# Substitutions in a minibinder against a DUF86 domain-containing protein

The target was a bacterial DUF86 domain-containing protein.

Target sequence: MSPRGWQDCIRDILDAIAEIQKFTRGMDFESFREDDKAIRAVEMNFIIIGEAANQIPEEIEEKYTTIPWTLMRAMRNRIVHVYFKVDEKLMWDTIQNDLPPLIPELEKLL

Starting binder sequence: KKLDVIEVIEEVLENDKYENEVTLDDKTVTLTVTYDRNDEEPGKITVTVTDENKEKEVEVKFTLKDDEPEDIAYYIIFVMFRAVFAFLD

Computed backbone of the complex, before any changes:
């Protein structure tokens, strides 16, 4: 059996982004900030994104420098420490503005 | 030099500002992170990424919630993510 490679980690990141989009589909900010289940699901998926990014070899990071690997890992590290004090607006804006354009950049690695 | 997120956080928490040249996408850029504490909330984090041709800036205002200070590092990291990715994209 082949071990999991770094491309499987890319697929994990893409799957986590897709889950975030699924859980926020049809919402606006007001409905999102009042939906604790959606917020927790989004937080878990940001943690998955950062954990998968943490497993990417430095060699790959140096080849695909338009992806902010270091900040993806930092996001995971911080979310783990701030369970109940997530700023919903900042999270919502990140979901709406930054995750969609990240998808095609990640797909270039596959 | 490489972006060192811990260094940015520590310097902003101590001095309300970080400014340094860092390498992004094999280019040297100026990364500036400013925390405007503003004794009257909201507080504000501004991140600017600039090179000779391009500048991206993201600004977020926030109110620290609950009984304890919010984690300013959380805001620094997410605003940096938005500004850096906007610059790289």
């Amino acid at each position: 059996m082949s071990p999991r490679g770094w491309q499987d980690c890319i697929r994990d990141i893409l799957d986590a982004i897709a889950e975030i989009q699924k859980f926020t589909r049809g919402m606006d900010f007001e409905s999102f900030r009042e939906d604790d289940k959606a917020i927790r699901a989004v937080e878990m998926n940001f943690i998955i994104i950062g954990e998968a990014a943490n497993q990417i070899p430095e060699e790959i990071e140096e080849k695909y420098t338009t992806i902010p690997w270091t900040l993806m890992r930092a996001m995971r590290n911080r979310i783990v420490h701030v369970y109940f004090k997530v700023d919903e607006k900042l999270m919502w804006d990140t979901i709406q503005n930054d995750l969609p354009p990240l998808i095609p950049e990640l797909e270039k690695l596959l | 030099k490489k972006l060192d997120v811990i260094e940015v956080i520590e310097e902003v928490l101590e001095n309300d500002k970080y400014e340094n040249e860092v390498t992004l996408d094999d280019k040297t850029v100026t990364l500036t992170v400013t925390y405007d504490r503003n004794d009257e909330e909201p507080g504000k984090i501004t991140v600017t990424v600039t090179d000779e041709n391009k500048e991206k800036e993201v600004e977020v205002k926030f109110t620290l919630k609950d009984d304890e200070p919010e984690d300013i590092a959380y805001y620094i990291i997410f605003v940096m993510f938005r500004a850096v990715f906007a610059f790289l994209d």

All structures and binding effects were computed rather than measured, and may be mistaken.

## F to L at position 78 and L to Y at position 88

F to L at position 78 with L to Y at position 88 likely made a far poorer binder than the starting design. Both positions lay in the binder's second helix, where F78 had rested against target M75, I79 and L90, and L88 against target T66. The variant could not be placed reliably on the target. Leucine may have underfilled the hydrophobic patch, but neither substitution was tested alone.

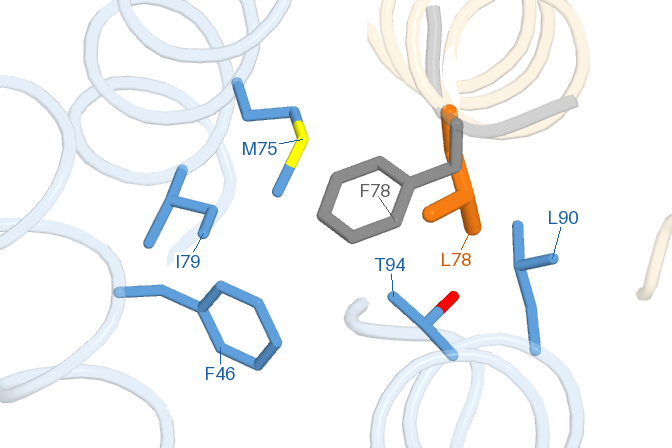
F to L at position 78, overlaid on the earlier pose, with the old side chain gray, the new one orange and target residues including M75, I79 and L90 blue. Each close-up shows one of several predicted models, with close polar atoms joined by dashes; the description keeps to bonds found in a majority of the models.

## R to D at position 82

The variant with R to D at position 82 was expected to bind much less tightly than the starting design. From the second helix, R82 had formed a salt bridge with target D98. No dependable model of the new complex emerged, but aspartate presumably replaced that attraction with repulsion between negative charges.

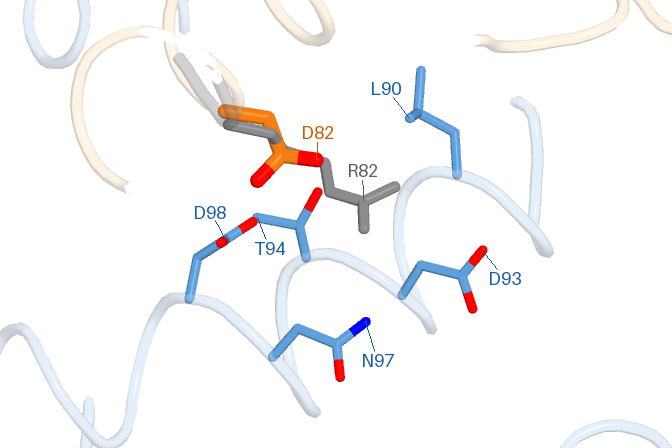
R to D at position 82, overlaid on the earlier pose near target D93, T94 and D98.

## D to L at position 25

The prediction placed D to L at position 25 far below the starting design. D25, in a binder loop, had lain against target T65 and hydrogen-bonded to it. The variant's binding geometry was uncertain, but a leucine side chain cannot form hydrogen bonds, which suggested that this site needed a polar group.

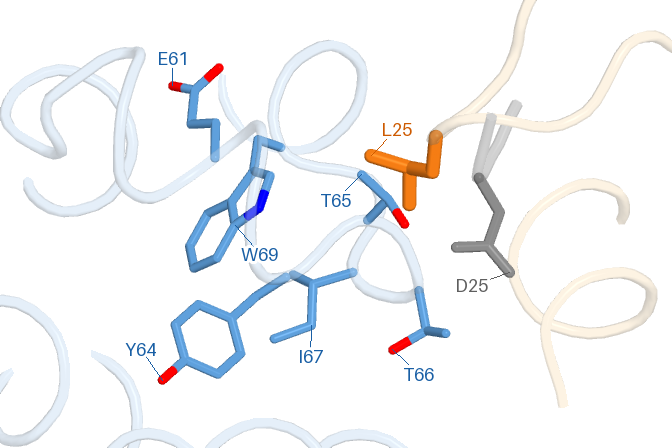
D to L at position 25, overlaid on the earlier pose near target T65 and T66.

## E to D at position 70 and D to Y at position 71

The modelled interaction was essentially unaffected by E to D at position 70 with D to Y at position 71. In the second helix, E70 had lacked a steady partner and D71 had only grazed target V82. Now D70 formed a salt bridge with target R78 and met V82 and F84, while Y71 also leaned on F84. Binder F78 lost contact with target I79, perhaps offsetting these gains. The starting design was retained.

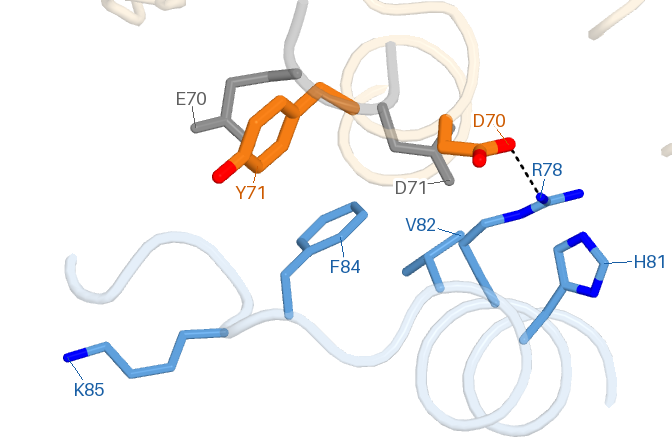
E to D at position 70 and D to Y at position 71 near target R78, V82 and F84, with the old binder overlaid on the new pose.

## D to Q at position 89

D to Q at position 89 likely gave a far better binder than the starting design. D89, the binder's last residue, had held a negative charge close to that of target E105. Neutral glutamine only brushed target P101 and E105, so the benefit probably came from relieving repulsion. Binder Y74 also gained a hydrogen bond to the backbone of target D87. This variant became the best design so far.

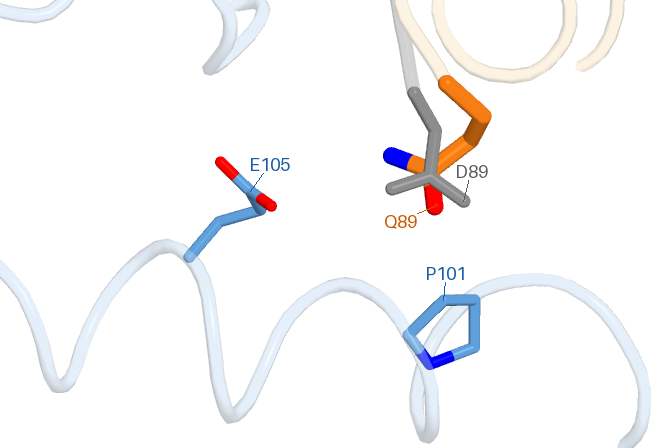
D to Q at position 89, beside target P101 and E105.

## F to Y at position 85

With F to Y at position 85, binding was predicted to be much weaker than in the best design so far. F85, late in the second helix, had contacted target P68, D98, P101, L102 and E105. Tyrosine kept all but E105 and added hydrogen bonds to the backbone of P101 and L102. Fitting its hydroxyl into the site and stripping it of water may have cost more than those bonds returned.

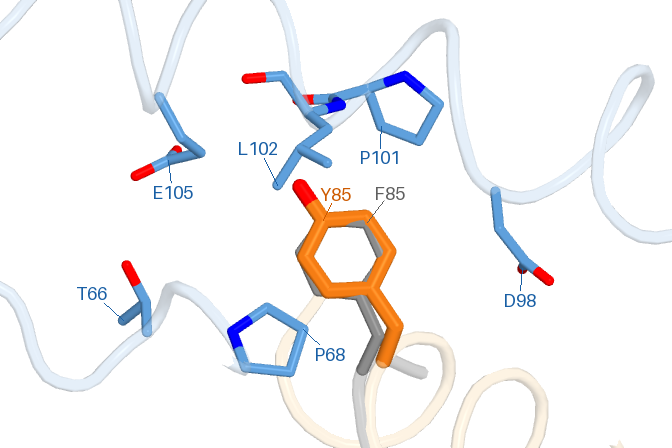
F to Y at position 85, among target P68, D98, P101 and L102.

## F to M at position 85

Computation put F to M at position 85 far above the best design so far. Methionine kept the contacts with target P68, D98 and L102 and gave up P101 and E105. Elsewhere, binder D25 gained contact with target T66, binder F78 with target F46, and binder F81 with target L99. A slimmer, flexible side chain may have let the helix settle better than either aromatic ring did. M85 was carried forward with Q89.

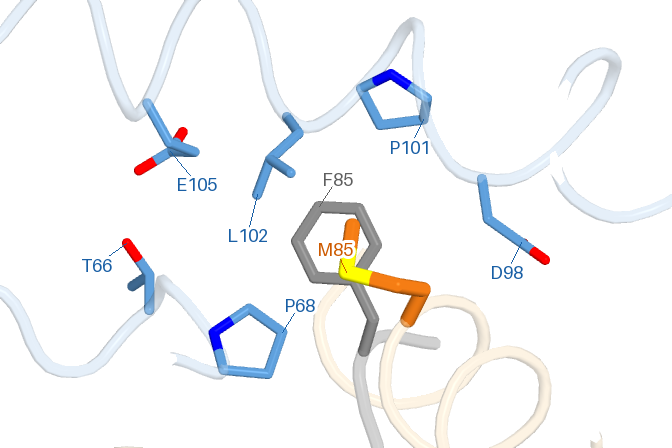
F to M at position 85, among target P68, D98 and L102.

## F to L at position 81

The predicted interaction suffered greatly from F to L at position 81. In the best design so far, F81 reached from the second helix to target P68, M75, T94, D98 and L99, whereas leucine met only P68 and L71. Binder V5 gained contact with target T70 and L71, but binder Y74 lost target V82, and binder V79 and R82 lost target L90. Leucine seemed too small to replace the ring.

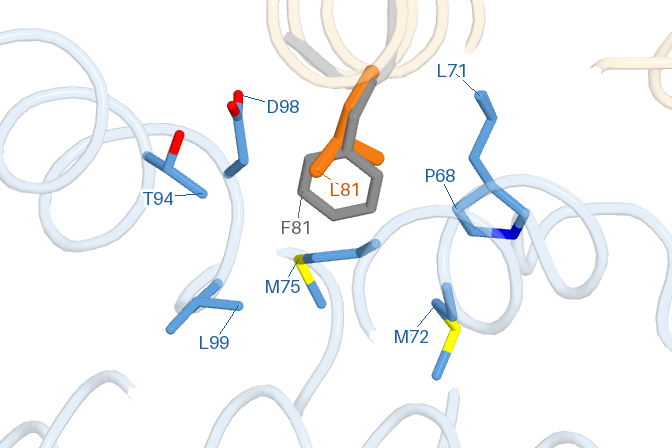
F to L at position 81, among target P68, L71, M75, T94 and L99.

## D to Q at position 26

D to Q at position 26 likely left the binder on par with the best design so far. This loop residue had scarcely reached target T65, and the longer glutamine lay against it. The closer contact apparently added little, and D26 was kept.

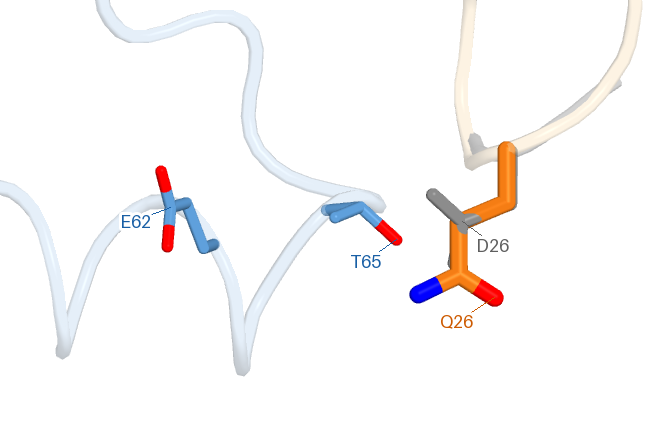
D to Q at position 26, near target E62 and T65.

## D to Y at position 66 and V to I at position 84

The variant with D to Y at position 66 and V to I at position 84 was expected to bind about as well as the best design so far. In a binder loop, Y66 traded a salt bridge with target K85 for packing against it. In the second helix, I84 touched target L71 as valine had. Binder F62 also gained contacts with target D87, K89 and L90. Gains and losses may have balanced, and neither substitution was kept.

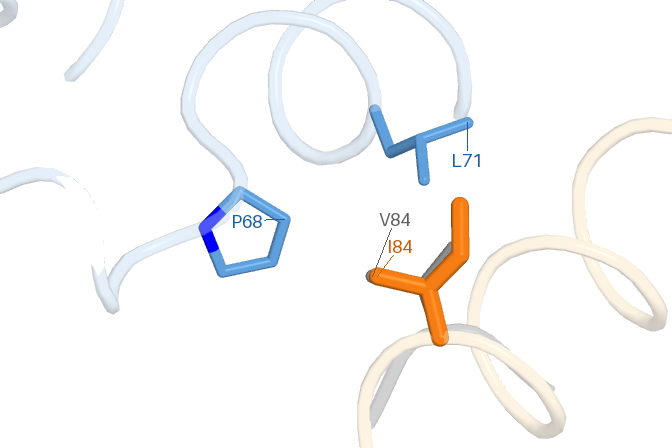
V to I at position 84, beside target P68 and L71.

## D to N at position 26

The calculation placed D to N at position 26 roughly level with the best design so far. Asparagine, like aspartate, only skimmed target T65, suggesting that the charge mattered little here. The substitution was not adopted.

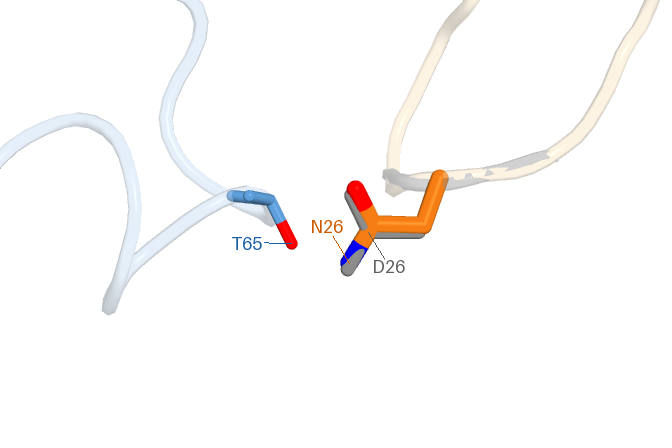
D to N at position 26, near target T65.

## D to N at position 25

The computed interaction hardly changed with D to N at position 25, and D25 stayed. Asparagine preserved the hydrogen bond to target T65 and the packing against T65 and T66. Set beside the leucine variant, this implied that the position depended on hydrogen bonding more than on negative charge.

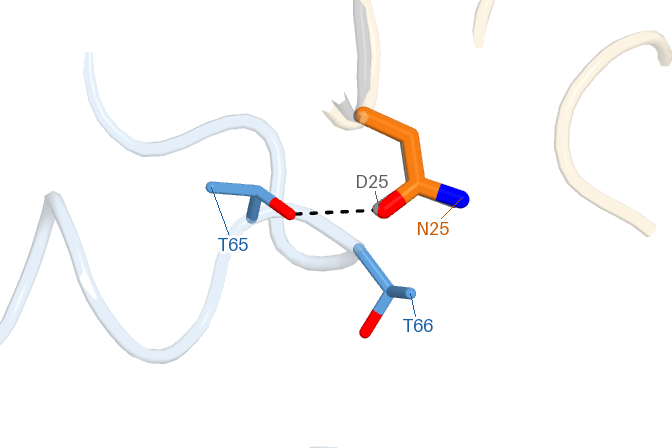
D to N at position 25, beside target T65 and T66.

## V to Y at position 60

V to Y at position 60 gave a binder likely comparable to the best design so far. On the fourth strand, valine had made only glancing contact with target L90. Tyrosine lay against target D87, K89 and L90 and hydrogen-bonded to D87 and the L90 backbone. However, binder Y74 lost target V82 and binder R82 lost target L90, so the new contacts may simply have replaced old ones. V60 was retained.

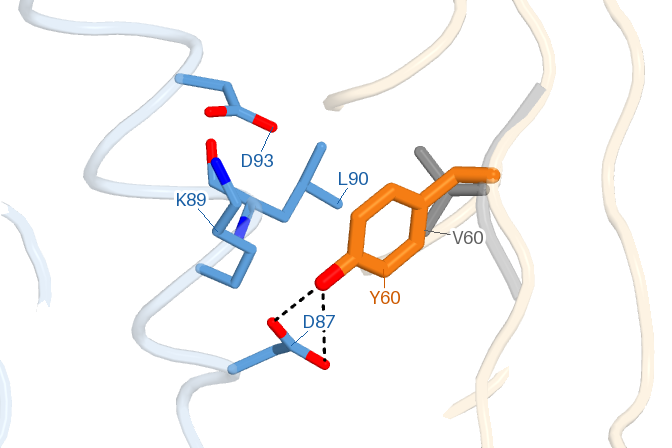
V to Y at position 60, near target D87, K89 and L90.

## D to G at position 26

The variant with D to G at position 26 was predicted to bind about as tightly as the best design so far, and was set aside. Contact with target T65 remained marginal. Together with glutamine and asparagine, glycine suggested that this side chain contributed little.

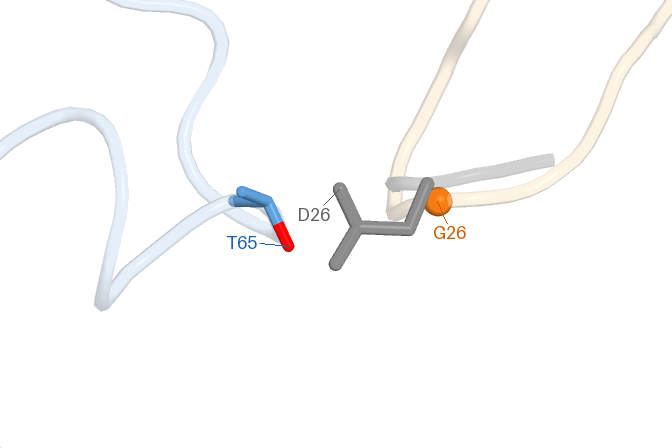
D to G at position 26, near target T65.

## D to T at position 71 and I to V at position 77

The prediction ranked D to T at position 71 with I to V at position 77 above the best design so far. Contacts at these second-helix positions scarcely explained why. D71 had grazed target V82 and K85, and T71 grazed only K85, while V77 kept isoleucine's contacts with target A74, M75 and R78. Elsewhere, binder F62 gained target K89 and L90, and binder K65 gained target D87, perhaps through a small shift in seating. Both substitutions were carried forward, their separate effects unknown.

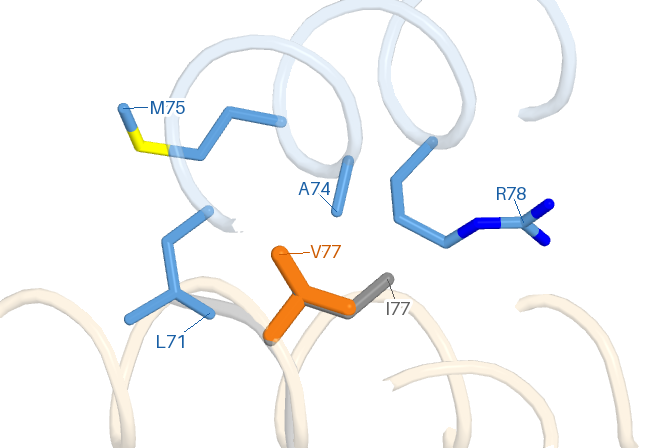
I to V at position 77, among target A74, M75 and R78.

## Y to F at position 75 and F to Y at position 81

Relative to the best design so far, the modelled interaction suffered severely from Y to F at position 75 with F to Y at position 81. In the second helix, Y75 had hydrogen-bonded to target D87 and rested on D87 and L90, while F81 had sat among target P68, M75, T94, D98 and L99. The variant yielded no trustworthy bound structure. Removing a bonded hydroxyl, adding one to a largely nonpolar site, or both could have been responsible.

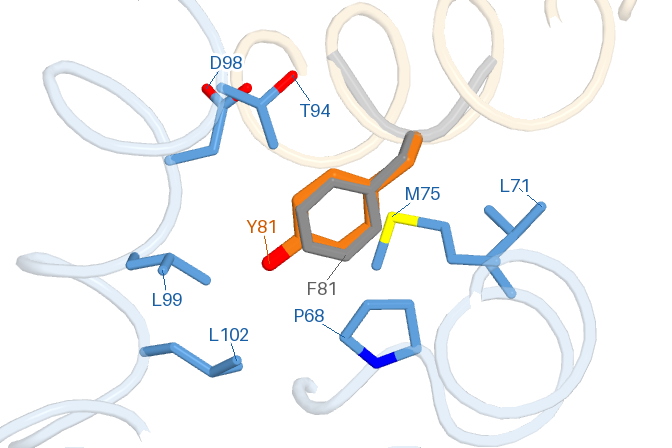
F to Y at position 81, overlaid on the earlier pose among target P68, M75, T94 and L99.

## A to E at position 73

A to E at position 73 likely produced a binder on par with the best design so far. Alanine, in the second helix, had touched target R78, and glutamate formed a salt bridge with it. The loss of binder F62's contacts with target K89 and L90, and of binder K65's with target D87, may have cancelled any benefit. A73 was kept.

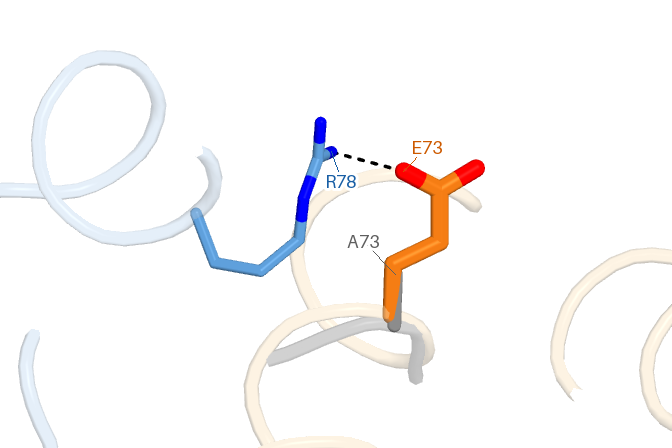
A to E at position 73, beside target R78.

## The final design and the target's preferences

The best design overall combined D to T at position 71, I to V at position 77, F to M at position 85 and D to Q at position 89. It was predicted to bind far better than the starting design, and its interface was modelled with confidence.

Final binder sequence: KKLDVIEVIEEVLENDKYENEVTLDDKTVTLTVTYDRNDEEPGKITVTVTDENKEKEVEVKFTLKDDEPETIAYYIVFVMFRAVMAFLQ

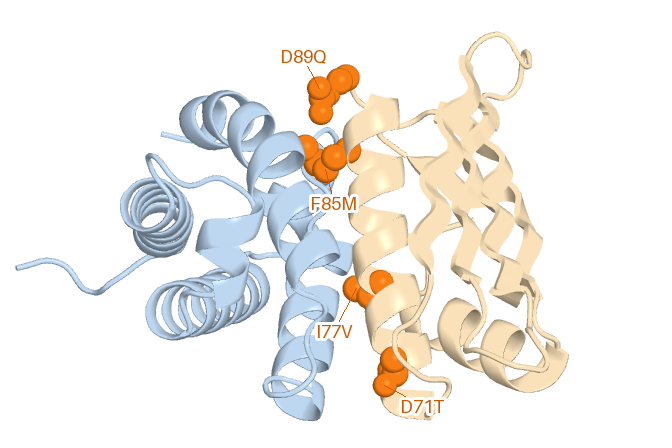
The final complex, with the target pale blue, the binder pale orange and side chains that differ from the start as orange spheres.

In the models, the binder's second helix carried most of the interface. Its V77, F78, M80, F81, V84 and M85 covered a largely hydrophobic target surface that included P68, L71, M75, I79, L90 and L102. Around this core, binder Y74 and Y75 hydrogen-bonded to target D87, and binder R82 formed salt bridges with target D93 and D98.

The predictions favored a binder with phenylalanine at position 81, flexible methionine at 85, positively charged arginine at 82, neutral glutamine at 89 and a hydrogen-bonding aspartate or asparagine at 25. They favored T71 and V77 as a pair, and support for keeping Y75, F78 and L88 likewise came only from paired substitutions. Position 26 was tolerant, and added contacts at 60, 70 and 73 brought no net gain. The predictions argued against acidic residues at 82 and 89, which faced the target's own acids, and against leucine at 25 or 81 and tyrosine at 85.